Shaping a minibinder for RNA 2'-phosphotransferase

The target is an RNA 2'-phosphotransferase from Planctomycetota, or possibly one domain of it. Its site is mostly helical, with aromatic and aliphatic side chains flanked by basic ones.

Target sequence: MVDSPVWLRDRPVYQPSGFRHGGVTTKVLVWVRLCRMNRRLTKISKYLSFILRHHPESIGLKLDAERWASVAELIEKANASGKSITLEQVQQVVAKNEHRIFSFSDDQARIRCT

Starting binder, 68 residues: SEDEFLEYLDPEQTIEFRYWARILKENGVSRKLRYEVLKKIVLAIISNDDKEEWIRAAEELVAEAIAQ

Here is the predicted structure of the unmutated complex.
Amino acid sequence: MVDSPVWLRDRPVYQPSGFRHGGVTTKVLVWVRLCRMNRRLTKISKYLSFILRHHPESIGLKLDAERWASVAELIEKANASGKSITLEQVQQVVAKNEHRIFSFSDDQARIRCT
Amino acid sequence: SEDEFLEYLDPEQTIEFRYWARILKENGVSRKLRYEVLKKIVLAIISNDDKEEWIRAAEELVAEAIAQ
Repeated sequence: MVDSPVWLRDRPVYQPSGFRHGGVTTKVLVWVRLCRMNRRLTKISKYLSFILRHHPESIGLKLDAERWASVAELIEKANASGKSITLEQVQQVVAKNEHRIFSFSDDQARIRCT
Repeated sequence: SEDEFLEYLDPEQTIEFRYWARILKENGVSRKLRYEVLKKIVLAIISNDDKEEWIRAAEELVAEAIAQ
């Protein structure tokens, strides 16, 4: 049996262009970036609420008897599991608190989801 | 109830979730096991940015549940 060389089996990578270099304005780029940022914070909010409510053990997160978690541990364990969440993002999620589901402790060292 | 998981999902993910819930029910998976499997599917969805990865994870979870 004769093997085909890899370069001979290669298909054209090029597609008919639906993308144009001058087709995206600065205003559109800013809007896309802002939409992506809002979507990211929403995803973080849904992740944090799901973990805290339903599955803290999936990342090895420990909750106390009243379901408070250390913010530092939450960030450490989430990032160890493959996320890239910062303290600033957690603070932004809690500040937005769209459905009033997150609480910080008085010193903000702990977080809970209702 | 399984519907409590919908708040964590966007519209496209909700369609996939309902599909998997239906498949589990049609294959005789108990309500209790179905709830636990669907919870794991949501975890896969929210933990993965890559759609192909969480679909693959969901398919494996459903197949395992049906085989029980």

The binder gathers Phe5 and Tyr8 from helix 1, and Lys39, Val42, Leu43 and Ile46 from helix 3, around target Phe50. All structures and effects on binding here are computational predictions, not measurements. Each variant is made from the baseline, the best design so far, and its edits carry forward only if it becomes the new baseline.

Q: Binder Phe5, Tyr8 and Val42 touch target Phe50, Tyr8 hydrogen-bonds to target Arg53 and His54, and binder Glu7 forms a salt bridge with that arginine. Are p.Phe5Trp, p.Glu7Tyr, p.Tyr8Thr and p.Val42Met together harmful or helpful?

A: Harmful, by prediction. No reliable pose emerges. Losing the charge pair and the tyrosine's reach may contribute.

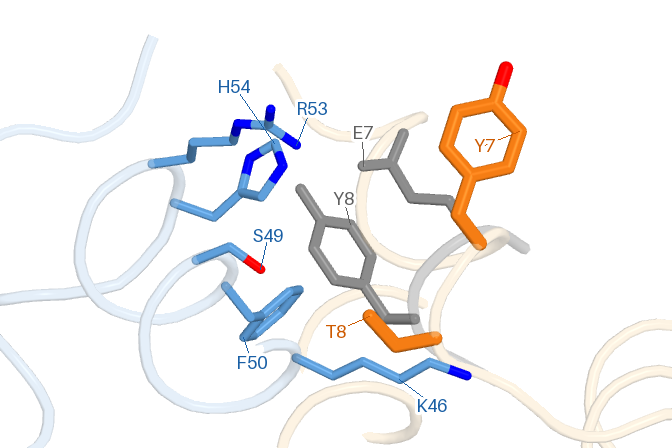
Edits p.Tyr8Thr and p.Glu7Tyr are overlaid on the earlier pose near target Arg53 and His54, with old side chains gray, new ones orange and target residues blue. In every panel, a dashed line is a polar contact in that particular model; the description keeps to bonds found in a majority of the models.

Q: Binder Tyr8 and Lys39 both rest against target Phe50. Quick check on p.Tyr8His with p.Lys39Met: gain, loss, or wash?

A: A predicted loss, with the binder's placement uncertain. Histidine keeps a ring but may be too short to reproduce tyrosine's hydrogen bonds.

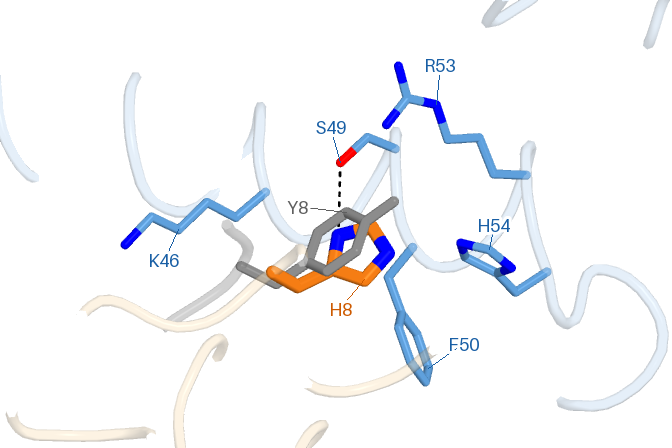
Edit p.Tyr8His is shown near target Phe50, Arg53 and His54.

Q: Binder Leu43 touches target Phe50, His55 and Ser58, while binder Ile46 meets target Tyr47 and Phe50. Where does p.Leu43Phe with p.Ile46Leu stand relative to the baseline?

A: Far ahead in predicted binding, and it becomes the baseline. Phe43 lies against target Ile51, Ser58 and Ile59. Leu46 adds target Lys46 to the old contacts and keeps a backbone hydrogen bond to target Lys83. Binder Glu4 and Lys39 now reach target His54 and His55, respectively. The larger ring probably covers the greasy isoleucine patch better, while leucine's different branching may ease the fit. Neither edit can be credited alone.

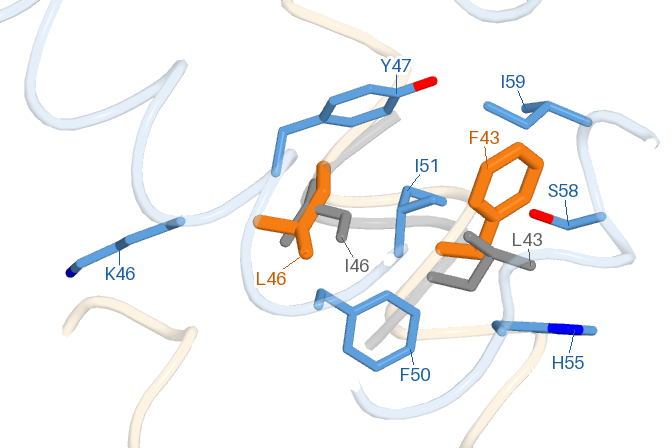
Edits p.Leu43Phe and p.Ile46Leu appear with target Tyr47, Phe50, Ile51 and Ile59.

Q: Binder Phe5 and Tyr8 both contact target Phe50 and His54. Does p.Phe5Ser with p.Tyr8Met bring stronger binding?

A: No, predicted binding weakens greatly, and no dependable pose is found. Removing both rings probably strips helix 1 of its aromatic packing.

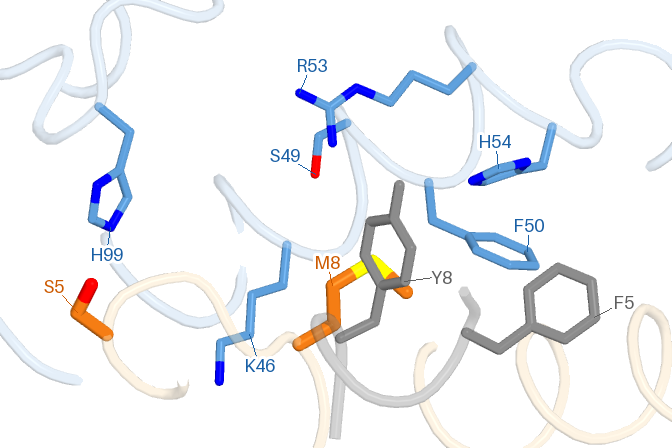
Edits p.Tyr8Met and p.Phe5Ser are overlaid on the earlier pose near target Phe50 and His54.

Q: Binder Phe5, Tyr8 and Leu46 surround target Phe50, and the binder's loop residue Asp49 grazes target Arg40 and Lys43. Do p.Phe5Leu, p.Tyr8Lys, p.Leu46Ala and p.Asp49Ser compromise binding?

A: Yes, severely, in the prediction. The pose is unresolved, but alanine offers little packing surface, and lysine would bring positive charge near target Arg53.

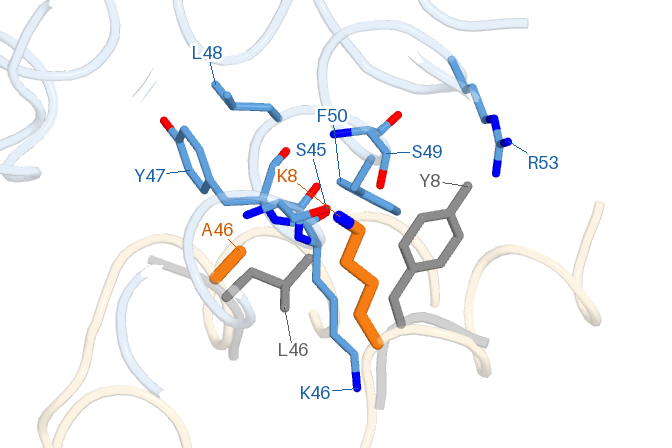
An overlay places p.Tyr8Lys and p.Leu46Ala near target Tyr47, Phe50 and Arg53.

Q: Binder Glu4 and Phe5 touch target His54, and binder Leu46 sits against target Lys46, Tyr47 and Phe50. Are p.Glu4Met, p.Phe5Tyr and p.Leu46Phe harmful or helpful?

A: Very harmful to the modelled complex, which has no trustworthy pose although Tyr8 remains. A ring may be too bulky at position 46, or the new hydroxyl at position 5 may fit poorly.

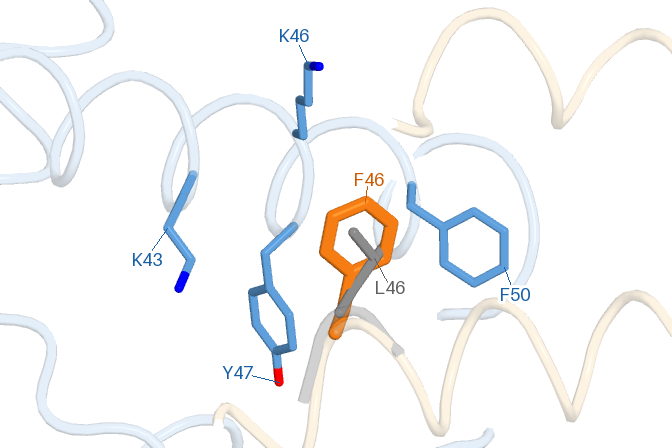
An overlay shows p.Leu46Phe beside target Lys46, Tyr47 and Phe50.

Q: Binder Tyr8 bonds to target Arg53, binder Phe43 covers target Ile51 and Ile59, and binder Ser47 skims target Tyr47 and Lys83. For p.Tyr8Arg, p.Phe43Tyr and p.Ser47Asp: gain, loss, or wash?

A: A large predicted loss, without a settled pose. Arginine could repel target Arg53, and a hydroxyl may be costly to bury against isoleucines.

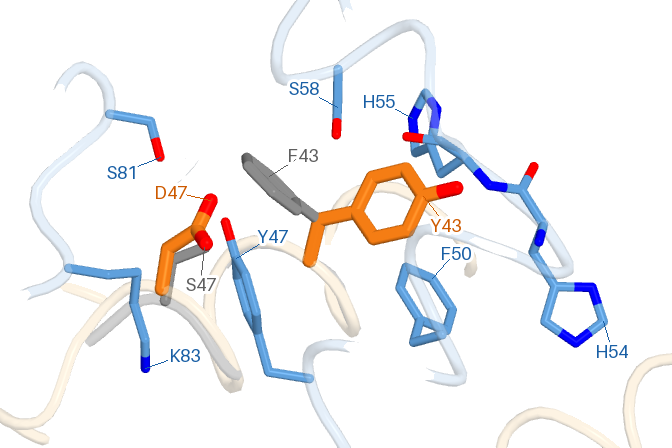
Edits p.Phe43Tyr and p.Ser47Asp are superimposed near target Tyr47, Ser58 and Lys83.

Q: Binder Glu4 and Tyr8 meet target His54, binder Lys39 meets target Phe50 and His55, and binder Phe43 covers the isoleucine patch. Where does a variant with p.Glu4Arg, p.Tyr8Glu, p.Lys39Asn and p.Phe43Leu stand?

A: Far behind the baseline, as computed. Its contacts cannot be assigned, but losing two rings and lysine's long carbon chain plausibly thins the packing of both helices.

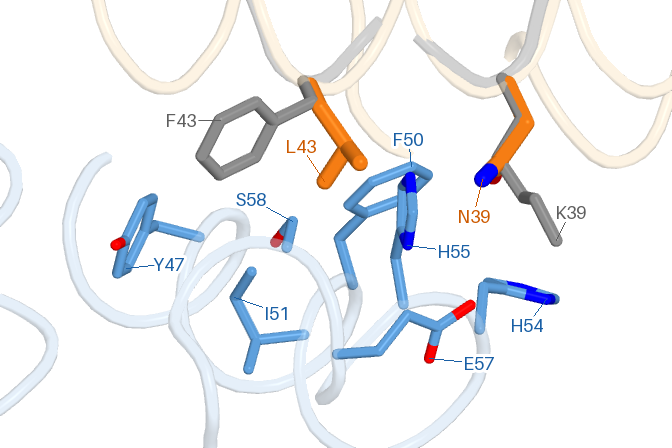
An overlay shows p.Phe43Leu and p.Lys39Asn near target Phe50, Ile51 and His55.

Q: Binder Glu7 and Tyr8 both engage target Arg53, while binder Lys39 lies along target Phe50 and His55. Do p.Glu7Tyr, p.Tyr8Ile and p.Lys39Met bring stronger binding?

A: No, much weaker binding is expected, with no clear placement. Target Arg53 would lose both its charge partner and its hydrogen bond to Tyr8, a likely cost.

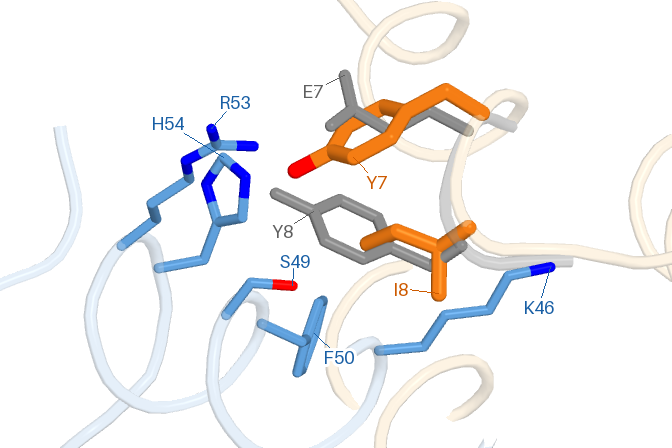
Edits p.Tyr8Ile and p.Glu7Tyr are superimposed near target Phe50 and Arg53.

Q: Binder Ser47 only brushes target Tyr47 and Lys83. Binder Tyr19, Tyr35 and Glu60, in helices 2, 3 and 4, make no lasting target contact. Do p.Tyr19Arg, p.Tyr35Arg, p.Ser47Thr and p.Glu60Arg compromise binding?

A: They don't; they strengthen predicted binding, and all four enter the baseline. Thr47 settles against Gly82 in a target loop, perhaps helped by its extra methyl group. The arginines make no consistent target contact, so any contribution from them is unexplained.

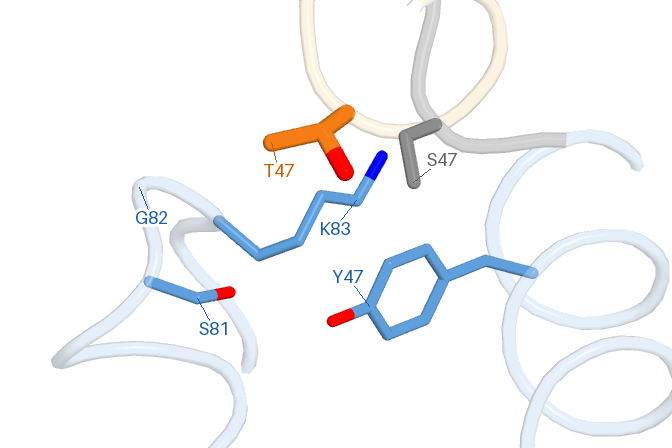
Edit p.Ser47Thr appears with target Tyr47, Gly82 and Lys83.

Q: Binder Leu6, in helix 1, has no regular target partner. Binder Glu7, Phe43 and Thr47 meet the target's Arg53, isoleucine patch and Gly82, respectively. Are p.Leu6Ser, p.Glu7Gly, p.Phe43Leu and p.Thr47Ile harmful or helpful?

A: Harmful, as modelled. Ser6 and Gly7 hold no target contact, so the salt bridge is gone, and binder Tyr8 loses its hydrogen bond to target Arg53. Leu43 touches target Tyr47 and Phe50 instead of the isoleucines. Ile47 adds target Tyr47 and Lys83, apparently too little to compensate. Glu7 may help position the arginine for Tyr8, and glycine may also loosen the helix.

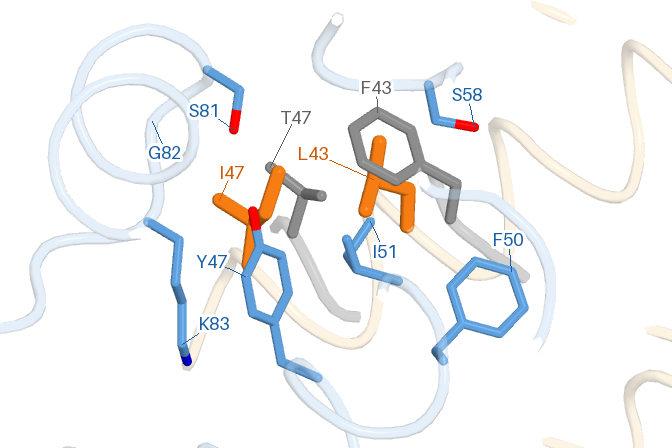
Edits p.Phe43Leu and p.Thr47Ile appear with target Tyr47, Phe50 and Gly82.

Q: Binder Phe5 and Tyr8 share target Phe50 and His54, with Tyr8 also against target Lys46 and Ser49. The binder's loop residue Asp10 has no stable target contact. For p.Phe5Thr, p.Tyr8Glu and p.Asp10Leu: gain, loss, or wash?

A: A heavy computed loss, leaving the pose in doubt. Glutamate's charge suits the basic surroundings, but it probably cannot make up for the missing rings.

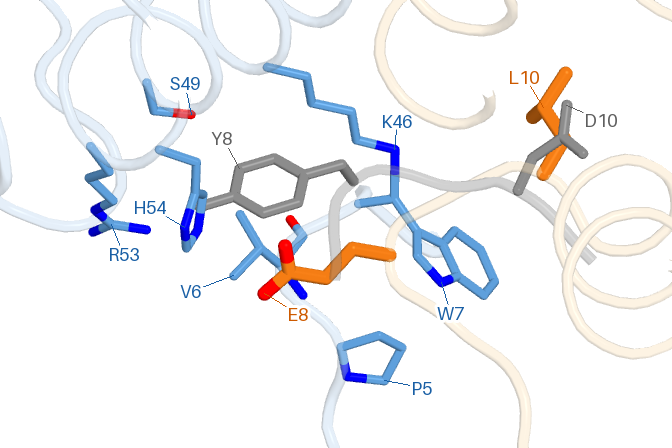
An overlay places p.Tyr8Glu and p.Asp10Leu near target Trp7, Lys46 and Arg53.

Q: Binder Phe5, Tyr8 and Lys39 border target Phe50, and binder Glu7 pairs with target Arg53. Where does a variant with p.Phe5His, p.Glu7Ile, p.Tyr8Phe and p.Lys39Gln stand?

A: Far behind the baseline in the prediction, with no convincing pose. Phenylalanine keeps the ring but lacks the hydroxyl, and isoleucine cannot form a salt bridge. Lost polar contacts may matter, though four edits obscure the cause.

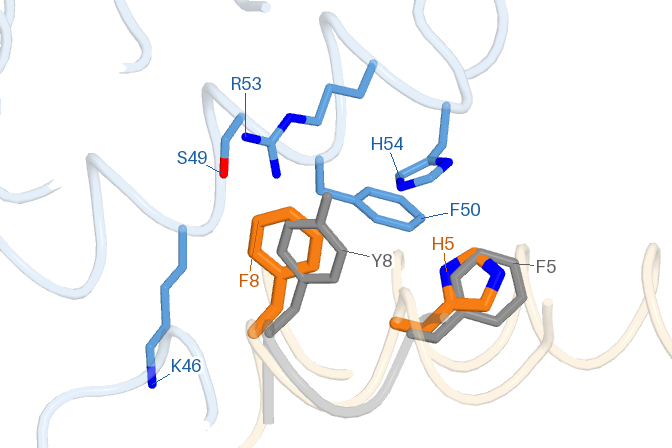
Edits p.Tyr8Phe and p.Phe5His are superimposed near target Phe50, Arg53 and His54.

Q: Binder Phe17 in helix 2, Val29 in a loop and Leu33 in helix 3 have no persistent target contacts. Do p.Phe17Tyr, p.Val29Leu and p.Leu33Arg bring stronger binding?

A: Yes, stronger binding is predicted, and this becomes the baseline. The new residues do not steadily touch the target either, so contacts do not explain the gain. An effect on the binder's own fold is possible.

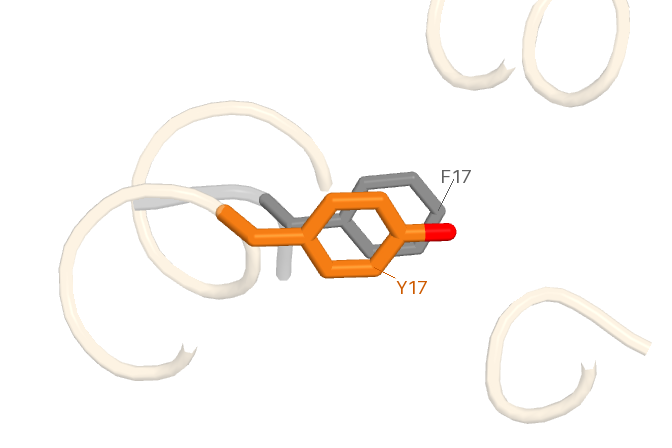
Edit p.Phe17Tyr is shown with no target residue close enough to draw.

Q: Binder Phe5, Tyr8 and Leu46 press on target Phe50, while binder Glu7 holds target Arg53. Do p.Phe5Tyr, p.Glu7Gln, p.Tyr8Ala and p.Leu46Tyr compromise binding?

A: Yes, modelled binding falls sharply, and the binder cannot be placed reliably. Alanine probably leaves a gap, glutamine lacks the charge, and tyrosine may crowd position 46.

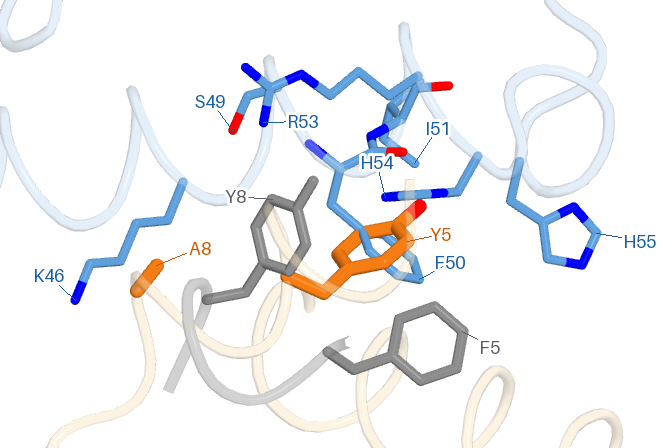
An overlay shows p.Tyr8Ala and p.Phe5Tyr near target Phe50, Arg53 and His54.

Q: Binder Tyr8 bonds to target Arg53 and His54, binder Lys39 touches target Phe50 and His55, and binder Asp49 now forms a salt bridge with target Arg40. Are p.Tyr8Gln, p.Lys39His and p.Asp49Gln harmful or helpful?

A: Very harmful, by prediction, with the pose undetermined. Glutamine can form hydrogen bonds, but it supplies neither tyrosine's flat surface nor aspartate's charge, which may explain the drop.

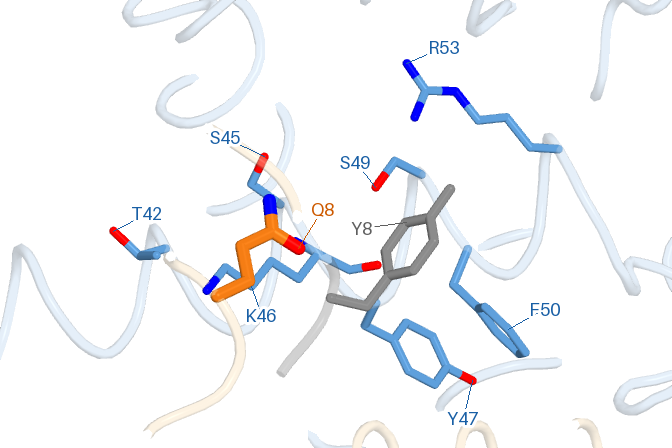
Edit p.Tyr8Gln is superimposed near target Lys46, Ser49, Phe50 and Arg53.

Q: Binder Glu4 grazes target His54, binder Tyr8 and Phe43 both now touch target Phe50, and binder Thr47 meets target Gly82. For p.Glu4Arg, p.Tyr8Ser, p.Phe43Gln and p.Thr47Trp: gain, loss, or wash?

A: A large loss is expected, and no firm pose results. Polar side chains probably cover the nonpolar surface poorly, and tryptophan may be too big beside the target loop.

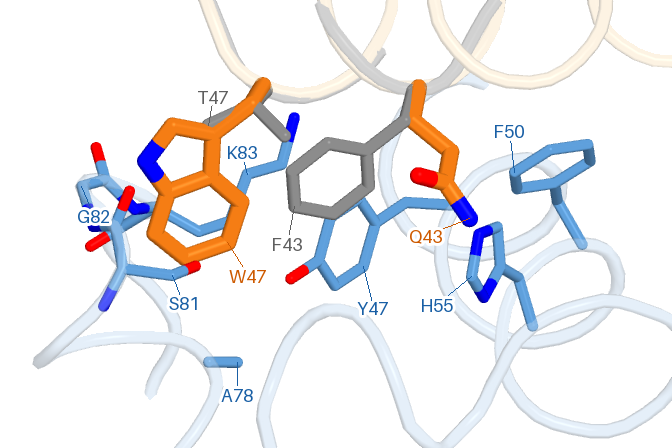
An overlay places p.Thr47Trp and p.Phe43Gln near target Tyr47, Phe50 and Gly82.

Q: Binder Phe43 spans target Phe50, Ile51, Ser58 and Ile59, and binder Leu46 meets target Lys46, Tyr47 and Phe50. Binder Asp3 and Glu59, in helices 1 and 4, lack regular target contacts. Where does a variant with p.Asp3Glu, p.Phe43Leu, p.Leu46Ile and p.Glu59Asp stand?

A: Behind the baseline, as computed. Leu43 loses both target isoleucines, Ile46 loses target Lys46, and binder Thr47 leaves target Gly82. The swapped acids remain unengaged. Binder Lys39 gains a hydrogen bond to the backbone of target His54, but the lost packing seems to outweigh it.

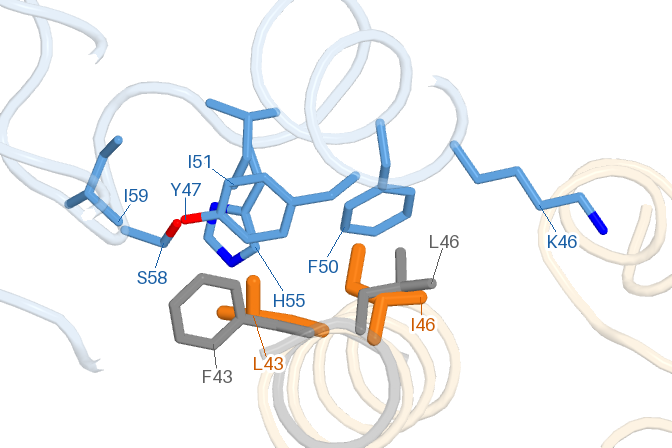
Edits p.Phe43Leu and p.Leu46Ile appear with target Lys46, Phe50, Ile51 and Ile59.

Q: Binder Lys39, Phe43 and Leu46 line the face of helix 3 that meets target Phe50. Do p.Lys39His, p.Phe43Asn and p.Leu46Val compromise binding?

A: Yes, predicted binding suffers greatly, with no credible pose. The shorter side chains probably fall short of the target, and an intact helix 1 appears insufficient by itself.

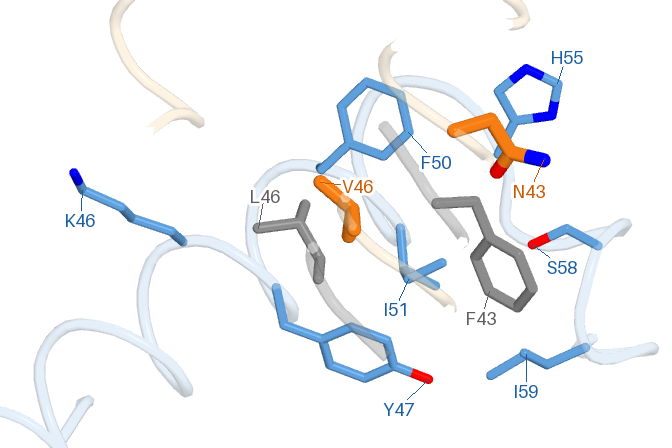
An overlay shows p.Phe43Asn and p.Leu46Val near target Tyr47, Phe50 and Ile51.

The best design carries p.Phe17Tyr, p.Tyr19Arg, p.Val29Leu, p.Leu33Arg, p.Tyr35Arg, p.Leu43Phe, p.Ile46Leu, p.Ser47Thr and p.Glu60Arg. Its predicted binding is far better than that of the starting design, and its interface is modelled with confidence.

Final sequence: SEDEFLEYLDPEQTIEYRRWARILKENGLSRKRRREVLKKIVFAILTNDDKEEWIRAAERLVAEAIAQ

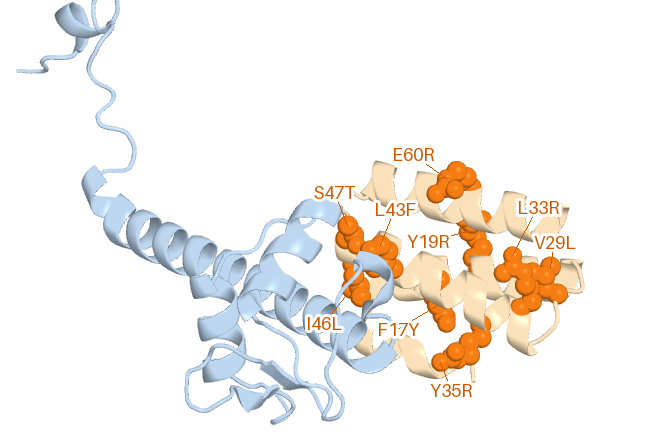
The whole final complex shows the target in pale blue and the binder in pale orange, with side chains that differ from the start as orange spheres.

The predictions favor a binder that encloses target Phe50 with two helices. On helix 1, that means Phe5 against target Phe50 and His54, acidic Glu7 paired with target Arg53, and Tyr8 supplying both a ring and hydrogen bonds. On helix 3, it means long Lys39, compact Val42, aromatic Phe43 reaching target Ile51 and Ile59, and aliphatic Leu46 against target Lys46 and Tyr47. At the edge, the binder's small Thr47 meets target Gly82, and its acidic Asp49 pairs with target Arg40.

The predictions disfavor variants that replace binder Phe5, Tyr8 or Lys39, remove the charge at positions 7 or 49, make position 43 smaller or more polar, or put a ring or a smaller side chain at position 46. Every variant combines several edits, so each preference at a single position remains an inference.